Client: Which surface of the target does this antibody Fv cover?

Consultant: A face of strands and adjoining loops on a Nocardia cold-shock protein, where aromatic side chains lie beside charged ones. All structures and outcomes here are computed, not measured.

Client: The target sequence is: MDRDEVLSSLSNGRFVVVKGMVKWYDEAREFGFIDALDGGPDYLVEAEDLIGCGGRLSAGRIVEFDVTVVPKGPRALRVRAV

The starting design, numbered sequentially along each chain, is: VH: EVQLQQSGPELVKPGASVKMSCKASGYTFTWYFTHWVKQKPGQGLEWIGYIASRIDFIKYNEKFKGKATLTSDKSSSTAYMELSSLTSEDSAVYYCARSSSMAYWGQGTLVTVSA VL: DIVMTQSPATLSVTPGDRVSLSCRASQSIGRGLHWYRQKSHESPRLLIKYVSFRLSGIPSRFSGSGSGSDFTLSINSVEPEDVGVYYCQNNGYPPYTFGSGTKLEIK

Here is the predicted structure of the unmutated complex.
Amino acid sequence: MDRDEVLSSLSNGRFVVVKGMVKWYDEAREFGFIDALDGGPDYLVEAEDLIGCGGRLSAGRIVEFDVTVVPKGPRALRVRAV
Amino acid sequence: EVQLQQSGPELVKPGASVKMSCKASGYTFTWYFTHWVKQKPGQGLEWIGYIASRIDFIKYNEKFKGKATLTSDKSSSTAYMELSSLTSEDSAVYYCARSSSMAYWGQGTLVTVSA
Amino acid sequence: DIVMTQSPATLSVTPGDRVSLSCRASQSIGRGLHWYRQKSHESPRLLIKYVSFRLSGIPSRFSGSGSGSDFTLSINSVEPEDVGVYYCQNNGYPPYTFGSGTKLEIK
Repeated sequence: MDRDEVLSSLSNGRFVVVKGMVKWYDEAREFGFIDALDGGPDYLVEAEDLIGCGGRLSAGRIVEFDVTVVPKGPRALRVRAV
Repeated sequence: EVQLQQSGPELVKPGASVKMSCKASGYTFTWYFTHWVKQKPGQGLEWIGYIASRIDFIKYNEKFKGKATLTSDKSSSTAYMELSSLTSEDSAVYYCARSSSMAYWGQGTLVTVSA
Repeated sequence: DIVMTQSPATLSVTPGDRVSLSCRASQSIGRGLHWYRQKSHESPRLLIKYVSFRLSGIPSRFSGSGSGSDFTLSINSVEPEDVGVYYCQNNGYPPYTFGSGTKLEIK
């Protein structure tokens, strides 16, 4: 089973912790993307999923997060700077 | 097997435009950014930009704004780049590459601008 | 734009040599540094991402180190197949600029 298939099988409610680097985060639109260190997909991160970041996230920050796949694609949850 | 298959070489005249393609297979196209990179003959690499087709978001290197236009077609898993107002400085090989970290590259599209 | 400076421009070595390739960023890029090798008439190949994470299939003789603005790619015993041009890339902050390259040659 390739990586995309494995991620799809996790669905909401199951989590795998991943490290990644913030590619960008748009404070005005309250979302951004994280580039996974493990070679996985680009993960969407939203303001509601940031913890300990003061509602903002800088490009180039290394973060840890849980991953899930929702109907619109992979998401990063519980995102925190490390 | 992850593959990015690029369109064939282009011989074009100054002032014209060219549109090239990068067809993805072996992975979920919308889950990854597609980057574009320029390499002039015998020279180094220049990052042009990427398209995040999941949300139709594009990030350009400012140097290439107005020169390059990035688009994609989700239904065919294909990224496109159009180069406008061609000059000899645009003669290069153009690569597409998949995130994350640009681990997978297409074979390149040679563009030759000749009077 | 963050300028990536590679040295030396050309490195001529004998098989078995230990070599180090230098890459310096004009401002800090944290750990957002990738290393590629490009052989003649081929697409670049990603070797190491985020300073030190070697991709699957890359021989263990390749290793990366550094942080901030100073980075090194090391090859602890060069083999003839390692000939090519090595590029570092700022992948921390857009635009994601590449260095000018180091050409590795076998004497």

I'm tempted to skip the first step, leucine in place of heavy Arg54 with asparagine in place of light Tyr50. Would I miss a better binder?

Consultant: No, predicted binding falls far below the reference, our best design so far. In CDR-H2, Arg54 hydrogen-bonds to the target's backbone from Lys72 to Pro74, while light Tyr50 meets target Met21, Asp35 and Leu37. The variant has no reliable pose, and neither swap can be blamed alone.

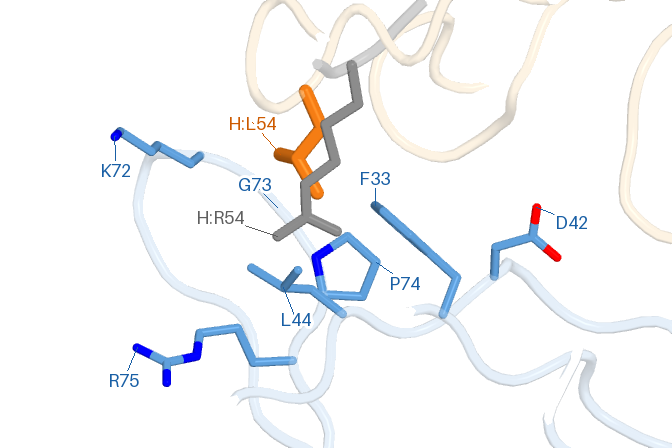
Leucine in place of heavy Arg54 near target Lys72 to Pro74, with the old side chain gray, the new orange and target residues blue. In every panel, a dashed line is a polar contact in that particular model; the text goes by what most predictions agree on, which may be fewer bonds.

Client: Is isoleucine in place of heavy Ser99, with serine in place of light Tyr50, expected to enhance or reduce affinity?

Consultant: Expected to reduce it. Hydrogen bonds to target Asp42 and Asp35 disappear, and the small serine only grazes target Met21, where the ring used to rest.

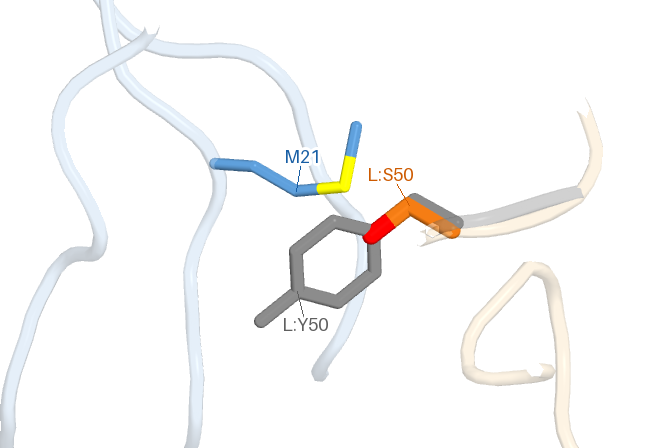
Serine in place of light Tyr50 near target Met21, with the old binder overlaid on the new pose.

Client: With arginine in place of heavy Phe33, asparagine in place of heavy Tyr50 and serine in place of light Tyr96, is binding more or less avid?

Consultant: Less avid, as modelled. Arginine forms salt bridges to target Asp35 and Asp42, but heavy position 50 loses its hydrogen bond to target Trp24, and contacts with target Asp4 thin out. Light position 96 makes no lasting contact either way.

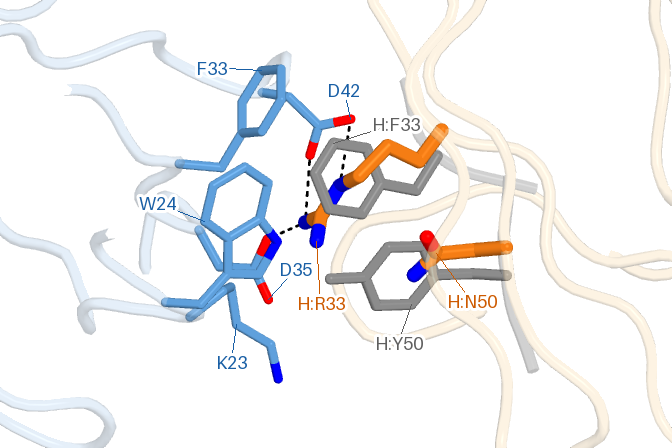
Arginine and asparagine in place of heavy Phe33 and Tyr50, near target Trp24, Asp35 and Asp42.

Client: Which way does binding move with isoleucine in place of heavy Tyr32 and leucine in place of heavy Ser100?

Consultant: Downward, in the prediction. Isoleucine loses the tyrosine's hold on target Asp4, Gly40 and Pro41, and the pose shifts. Leucine reaches target Lys23, Phe33, Asp35 and Asp42, so one swap may mask the other.

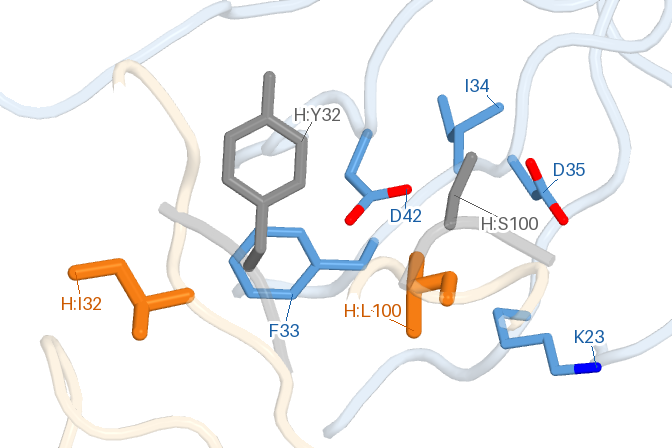
Isoleucine and leucine in place of heavy Tyr32 and Ser100 near target Phe33 and Asp35, with the old binder overlaid on the new pose.

Client: Does methionine in place of light Gly32 raise, lower or preserve binding?

Consultant: It raises predicted binding and joins the reference. Glycine offers no stable contact from CDR-L1, whereas methionine lies against target Met21, Lys23 and Gly60. Its flexible, nonpolar chain probably fills unused space. Heavy Ser100 also switches its hydrogen bond from target Asp35 to Asp42.

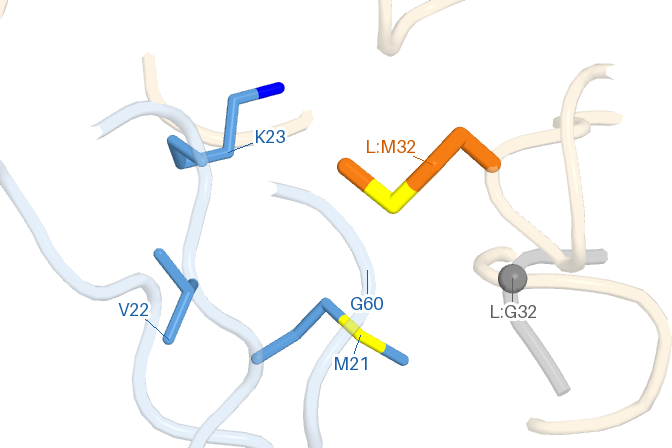
Methionine in place of light Gly32, near target Met21, Lys23 and Gly60.

Client: Is isoleucine in place of heavy Thr28 predicted to give a better binder?

Consultant: No, a comparable one, so the reference stands. Threonine has no settled contact in this reference. Isoleucine touches target Asp4 and adds a backbone hydrogen bond, apparently to little effect.

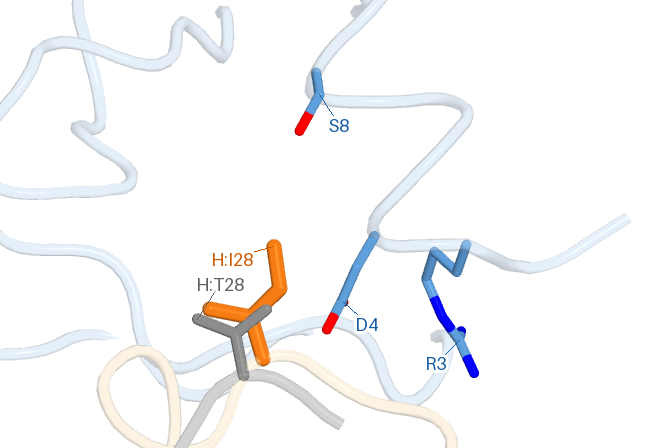
Isoleucine in place of heavy Thr28, near target Asp4.

Client: Would I miss a better binder by dropping the step with isoleucine in place of heavy Phe57, alanine in place of heavy Ser100 and glycine in place of light Asn91?

Consultant: No, predicted binding is about the same. Hydrogen bonds to target Lys23 and Asp42 go, while isoleucine finds target Phe31 and heavy Ser101 bonds to target Asp35. Gains and losses may cancel.

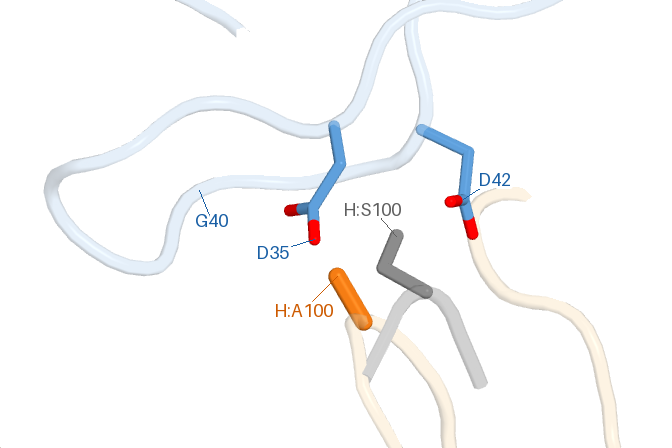
Alanine in place of heavy Ser100, near target Asp35, Gly40 and Asp42.

Client: Should glycine in place of heavy Thr28, with tyrosine in place of heavy Phe33, enhance or reduce affinity?

Consultant: It is expected to reduce it sharply. Tyrosine still meets target Phe33 and bonds to target Trp24, but heavy positions 31 and 33 both lose their backbone hydrogen bonds to target Asp42. Accommodating the hydroxyl may displace CDR-H1, though glycine could contribute.

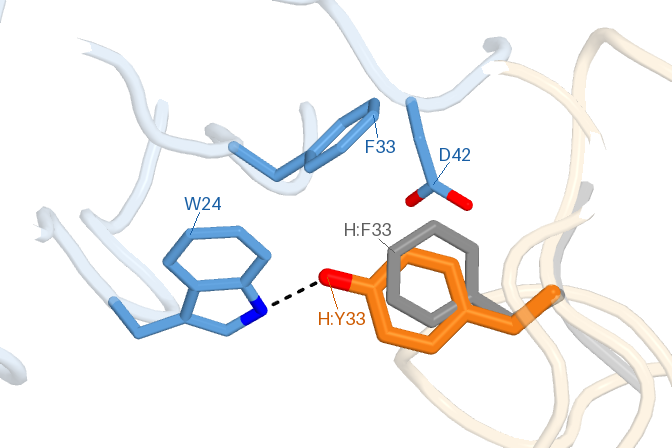
Tyrosine in place of heavy Phe33, near target Trp24, Phe33 and Asp42.

Client: Does alanine in place of heavy Ser100, alone, bind more or less avidly?

Consultant: About equally, by prediction. The serine's hydrogen bond to target Asp42 seems dispensable, perhaps because heavy Ser101 gains one to target Asp35.

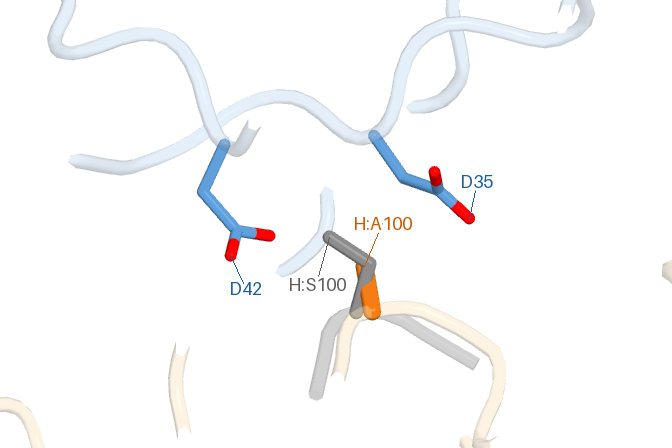
Alanine in place of heavy Ser100, near target Asp35 and Asp42.

Client: Give the direction of any change for histidine in place of heavy Trp31, asparagine in place of light Gly92 and leucine in place of light Tyr96.

Consultant: Steeply downward in computed binding. Tryptophan spans target Leu7, Pro41, Val69, Gly73 and Pro74; of these, the smaller histidine keeps only Pro74. Uncovering that nonpolar patch probably hurts, but light Asn91 also loses its hydrogen bonds to target Lys23.

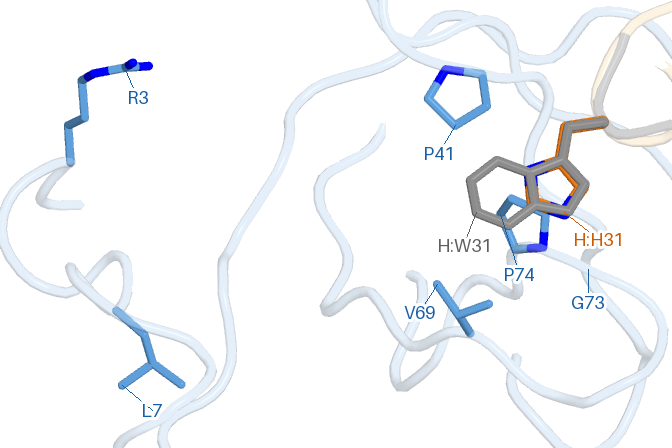
Histidine in place of heavy Trp31, near target Leu7, Pro41, Val69 and Pro74.

Client: Does leucine in place of heavy Phe33 raise, lower or preserve binding?

Consultant: It lowers predicted binding greatly. The backbone hydrogen bond to target Asp42 survives, but packing against target Phe33 and Asp42 is lost. This lone swap suggests that hydrophobicity is insufficient without the ring's size and flat shape.

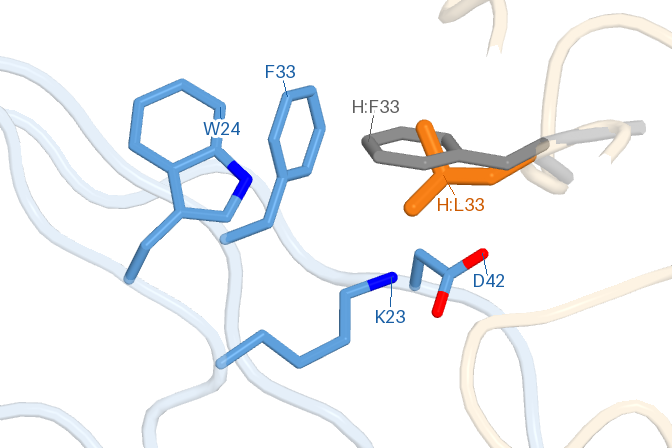
Leucine in place of heavy Phe33, near target Phe33 and Asp42.

Client: Is a better binder predicted with isoleucine in place of heavy Phe33, glutamine in place of heavy Ser99 and histidine in place of heavy Ser101?

Consultant: No, a far worse one. Isoleucine touches target Phe33 but no longer presses against target Asp42, to which glutamine also loses the serine's hydrogen bond. Histidine bonds to target Asp35, while light Lys49 loses its salt bridge there.

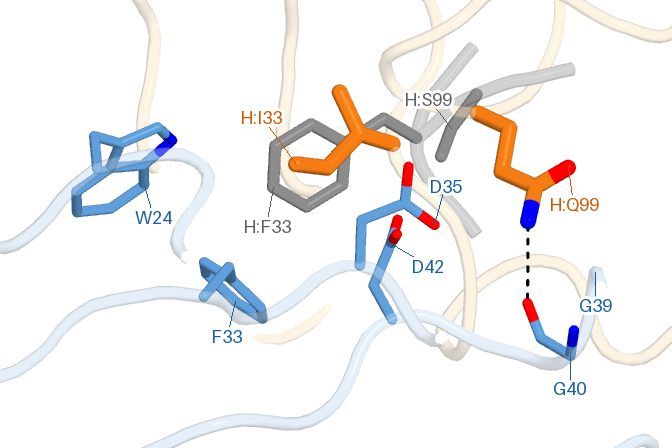
Isoleucine and glutamine in place of heavy Phe33 and Ser99, near target Phe33, Asp35 and Asp42.

Client: I'm tempted to drop methionine in place of heavy Arg54 with leucine in place of heavy Ser100. Would I miss a better binder?

Consultant: Yes, predicted binding improves, and both enter the reference. Methionine gives up arginine's hydrogen bonds but stays against target Phe33 and Lys72 to Pro74. Leucine extends CDR-H3's packing from target Asp35 to Lys23, Phe33, Ile34 and Asp42, with a backbone bond to the last. Broader burial may explain the gain, though neither swap is isolated.

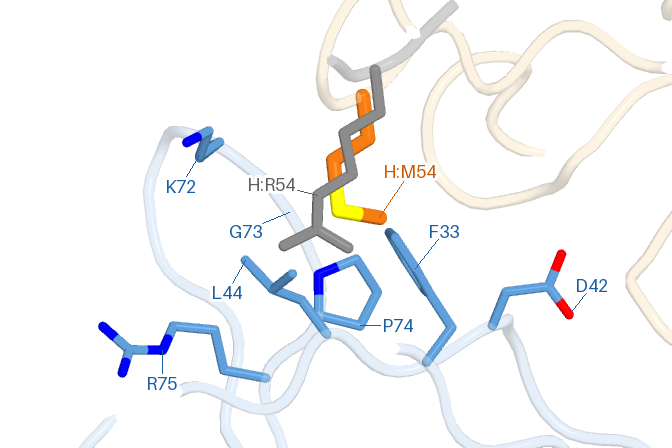
Methionine in place of heavy Arg54, near target Phe33 and Lys72 to Pro74.

Client: Is isoleucine in place of heavy Phe57, alone, expected to enhance or reduce affinity?

Consultant: Neither, so the reference holds. It trades target Trp24 for Phe31, one aromatic neighbour for another.

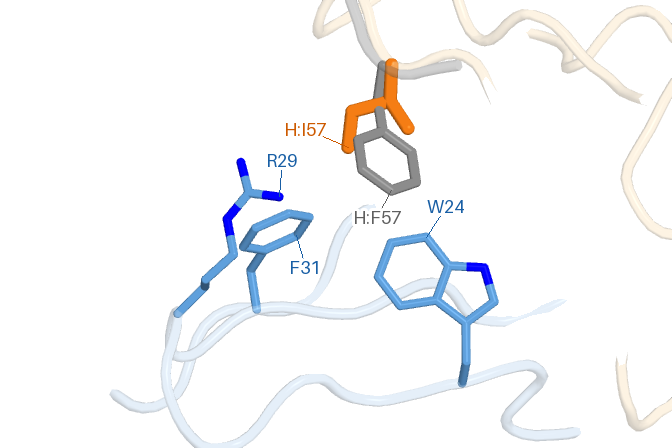
Isoleucine in place of heavy Phe57, near target Trp24 and Phe31.

Client: Is binding more or less avid with glutamine in place of heavy Tyr32, histidine in place of heavy Phe57 and leucine in place of light Tyr93?

Consultant: Less avid, as computed. The two heavy rings rest on target Asp4, Pro41 and Trp24, whereas none of the replacements holds a contact. The pose shifts, and heavy Trp31 loses its backbone bond to target Asp42.

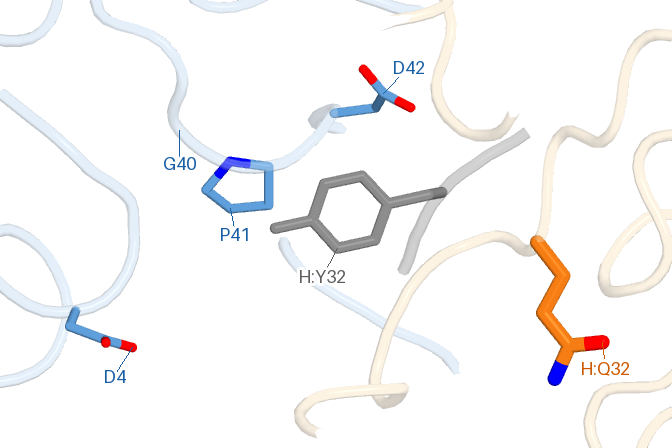
Glutamine in place of heavy Tyr32, near target Asp4 and Pro41.

Client: Which way does binding go with serine in place of heavy Tyr32 and tyrosine in place of heavy Leu100?

Consultant: Far downward, in the prediction. Serine lets go of target Asp4 and Pro41, and of leucine's packing partners, the bulkier tyrosine retains only target Lys23. The pose moves, as in every step replacing Tyr32, suggesting that its ring steadies CDR-H1.

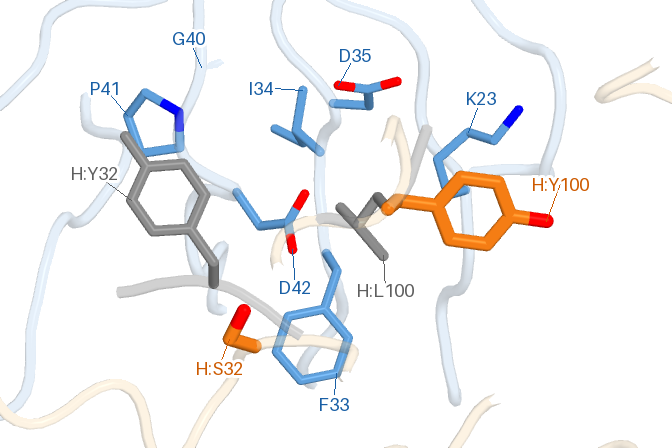
Serine and tyrosine in place of heavy Tyr32 and Leu100, near target Lys23, Pro41 and Asp42.

Client: Do valine in place of heavy Ile55, isoleucine in place of heavy Phe57 and glycine in place of heavy Ser99 raise, lower or preserve binding?

Consultant: They raise predicted binding, and all carry forward. Valine keeps target Phe33 but releases Phe31, which isoleucine picks up on leaving target Trp24. Glycine, like serine, only brushes target Asp42. These contacts don't explain the gain.

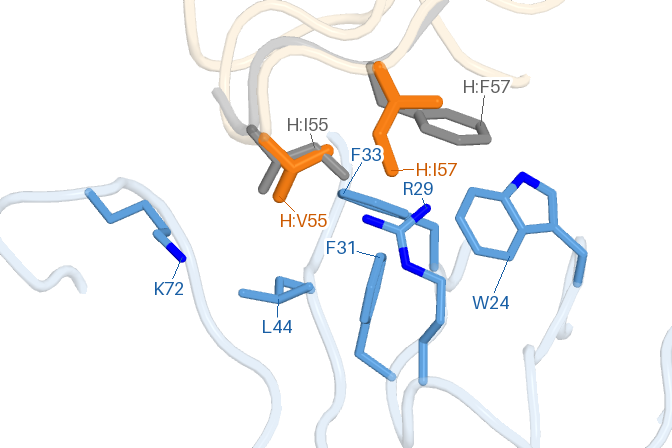
Valine and isoleucine in place of heavy Ile55 and Phe57, near target Trp24, Phe31 and Phe33.

Client: Which design is best overall?

Consultant: The one carrying light Met32 and heavy Met54, Val55, Ile57, Gly99 and Leu100. Its interface is confidently modelled, and its predicted binding is far better than at the start.

Its sequence is: VH: EVQLQQSGPELVKPGASVKMSCKASGYTFTWYFTHWVKQKPGQGLEWIGYIASMVDIIKYNEKFKGKATLTSDKSSSTAYMELSSLTSEDSAVYYCARGLSMAYWGQGTLVTVSA VL: DIVMTQSPATLSVTPGDRVSLSCRASQSIGRMLHWYRQKSHESPRLLIKYVSFRLSGIPSRFSGSGSGSDFTLSINSVEPEDVGVYYCQNNGYPPYTFGSGTKLEIK

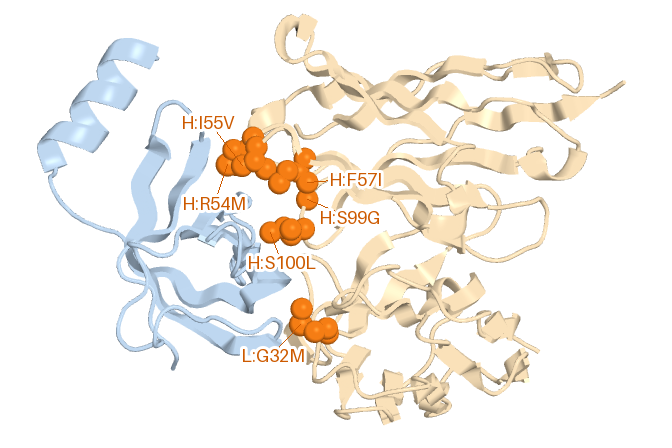
The final complex, with the target pale blue, the binder pale orange and changed side chains as orange spheres.

Client: What does this target want from a binder?

Consultant: The predictions favor an aromatic CDR-H1: heavy Trp31 over target Pro41, Val69 and Pro74, heavy Tyr32 beside target Pro41, and heavy Phe33 against target Trp24 and Phe33, with backbone hydrogen bonds to target Asp42.

Around that core, they favor nonpolar side chains: light Met32 on its own evidence, and heavy Met54, Leu100, Val55 and Ile57 in combinations, with a small residue at heavy 99. Light Lys49 and Tyr50 supply polar partners for target Asp35, as light Asn91 does for target Lys23.

They disfavor replacing heavy Phe33, even with leucine. Designs losing heavy Trp31, heavy Tyr32 or light Tyr50 also fare worse, though always alongside other swaps.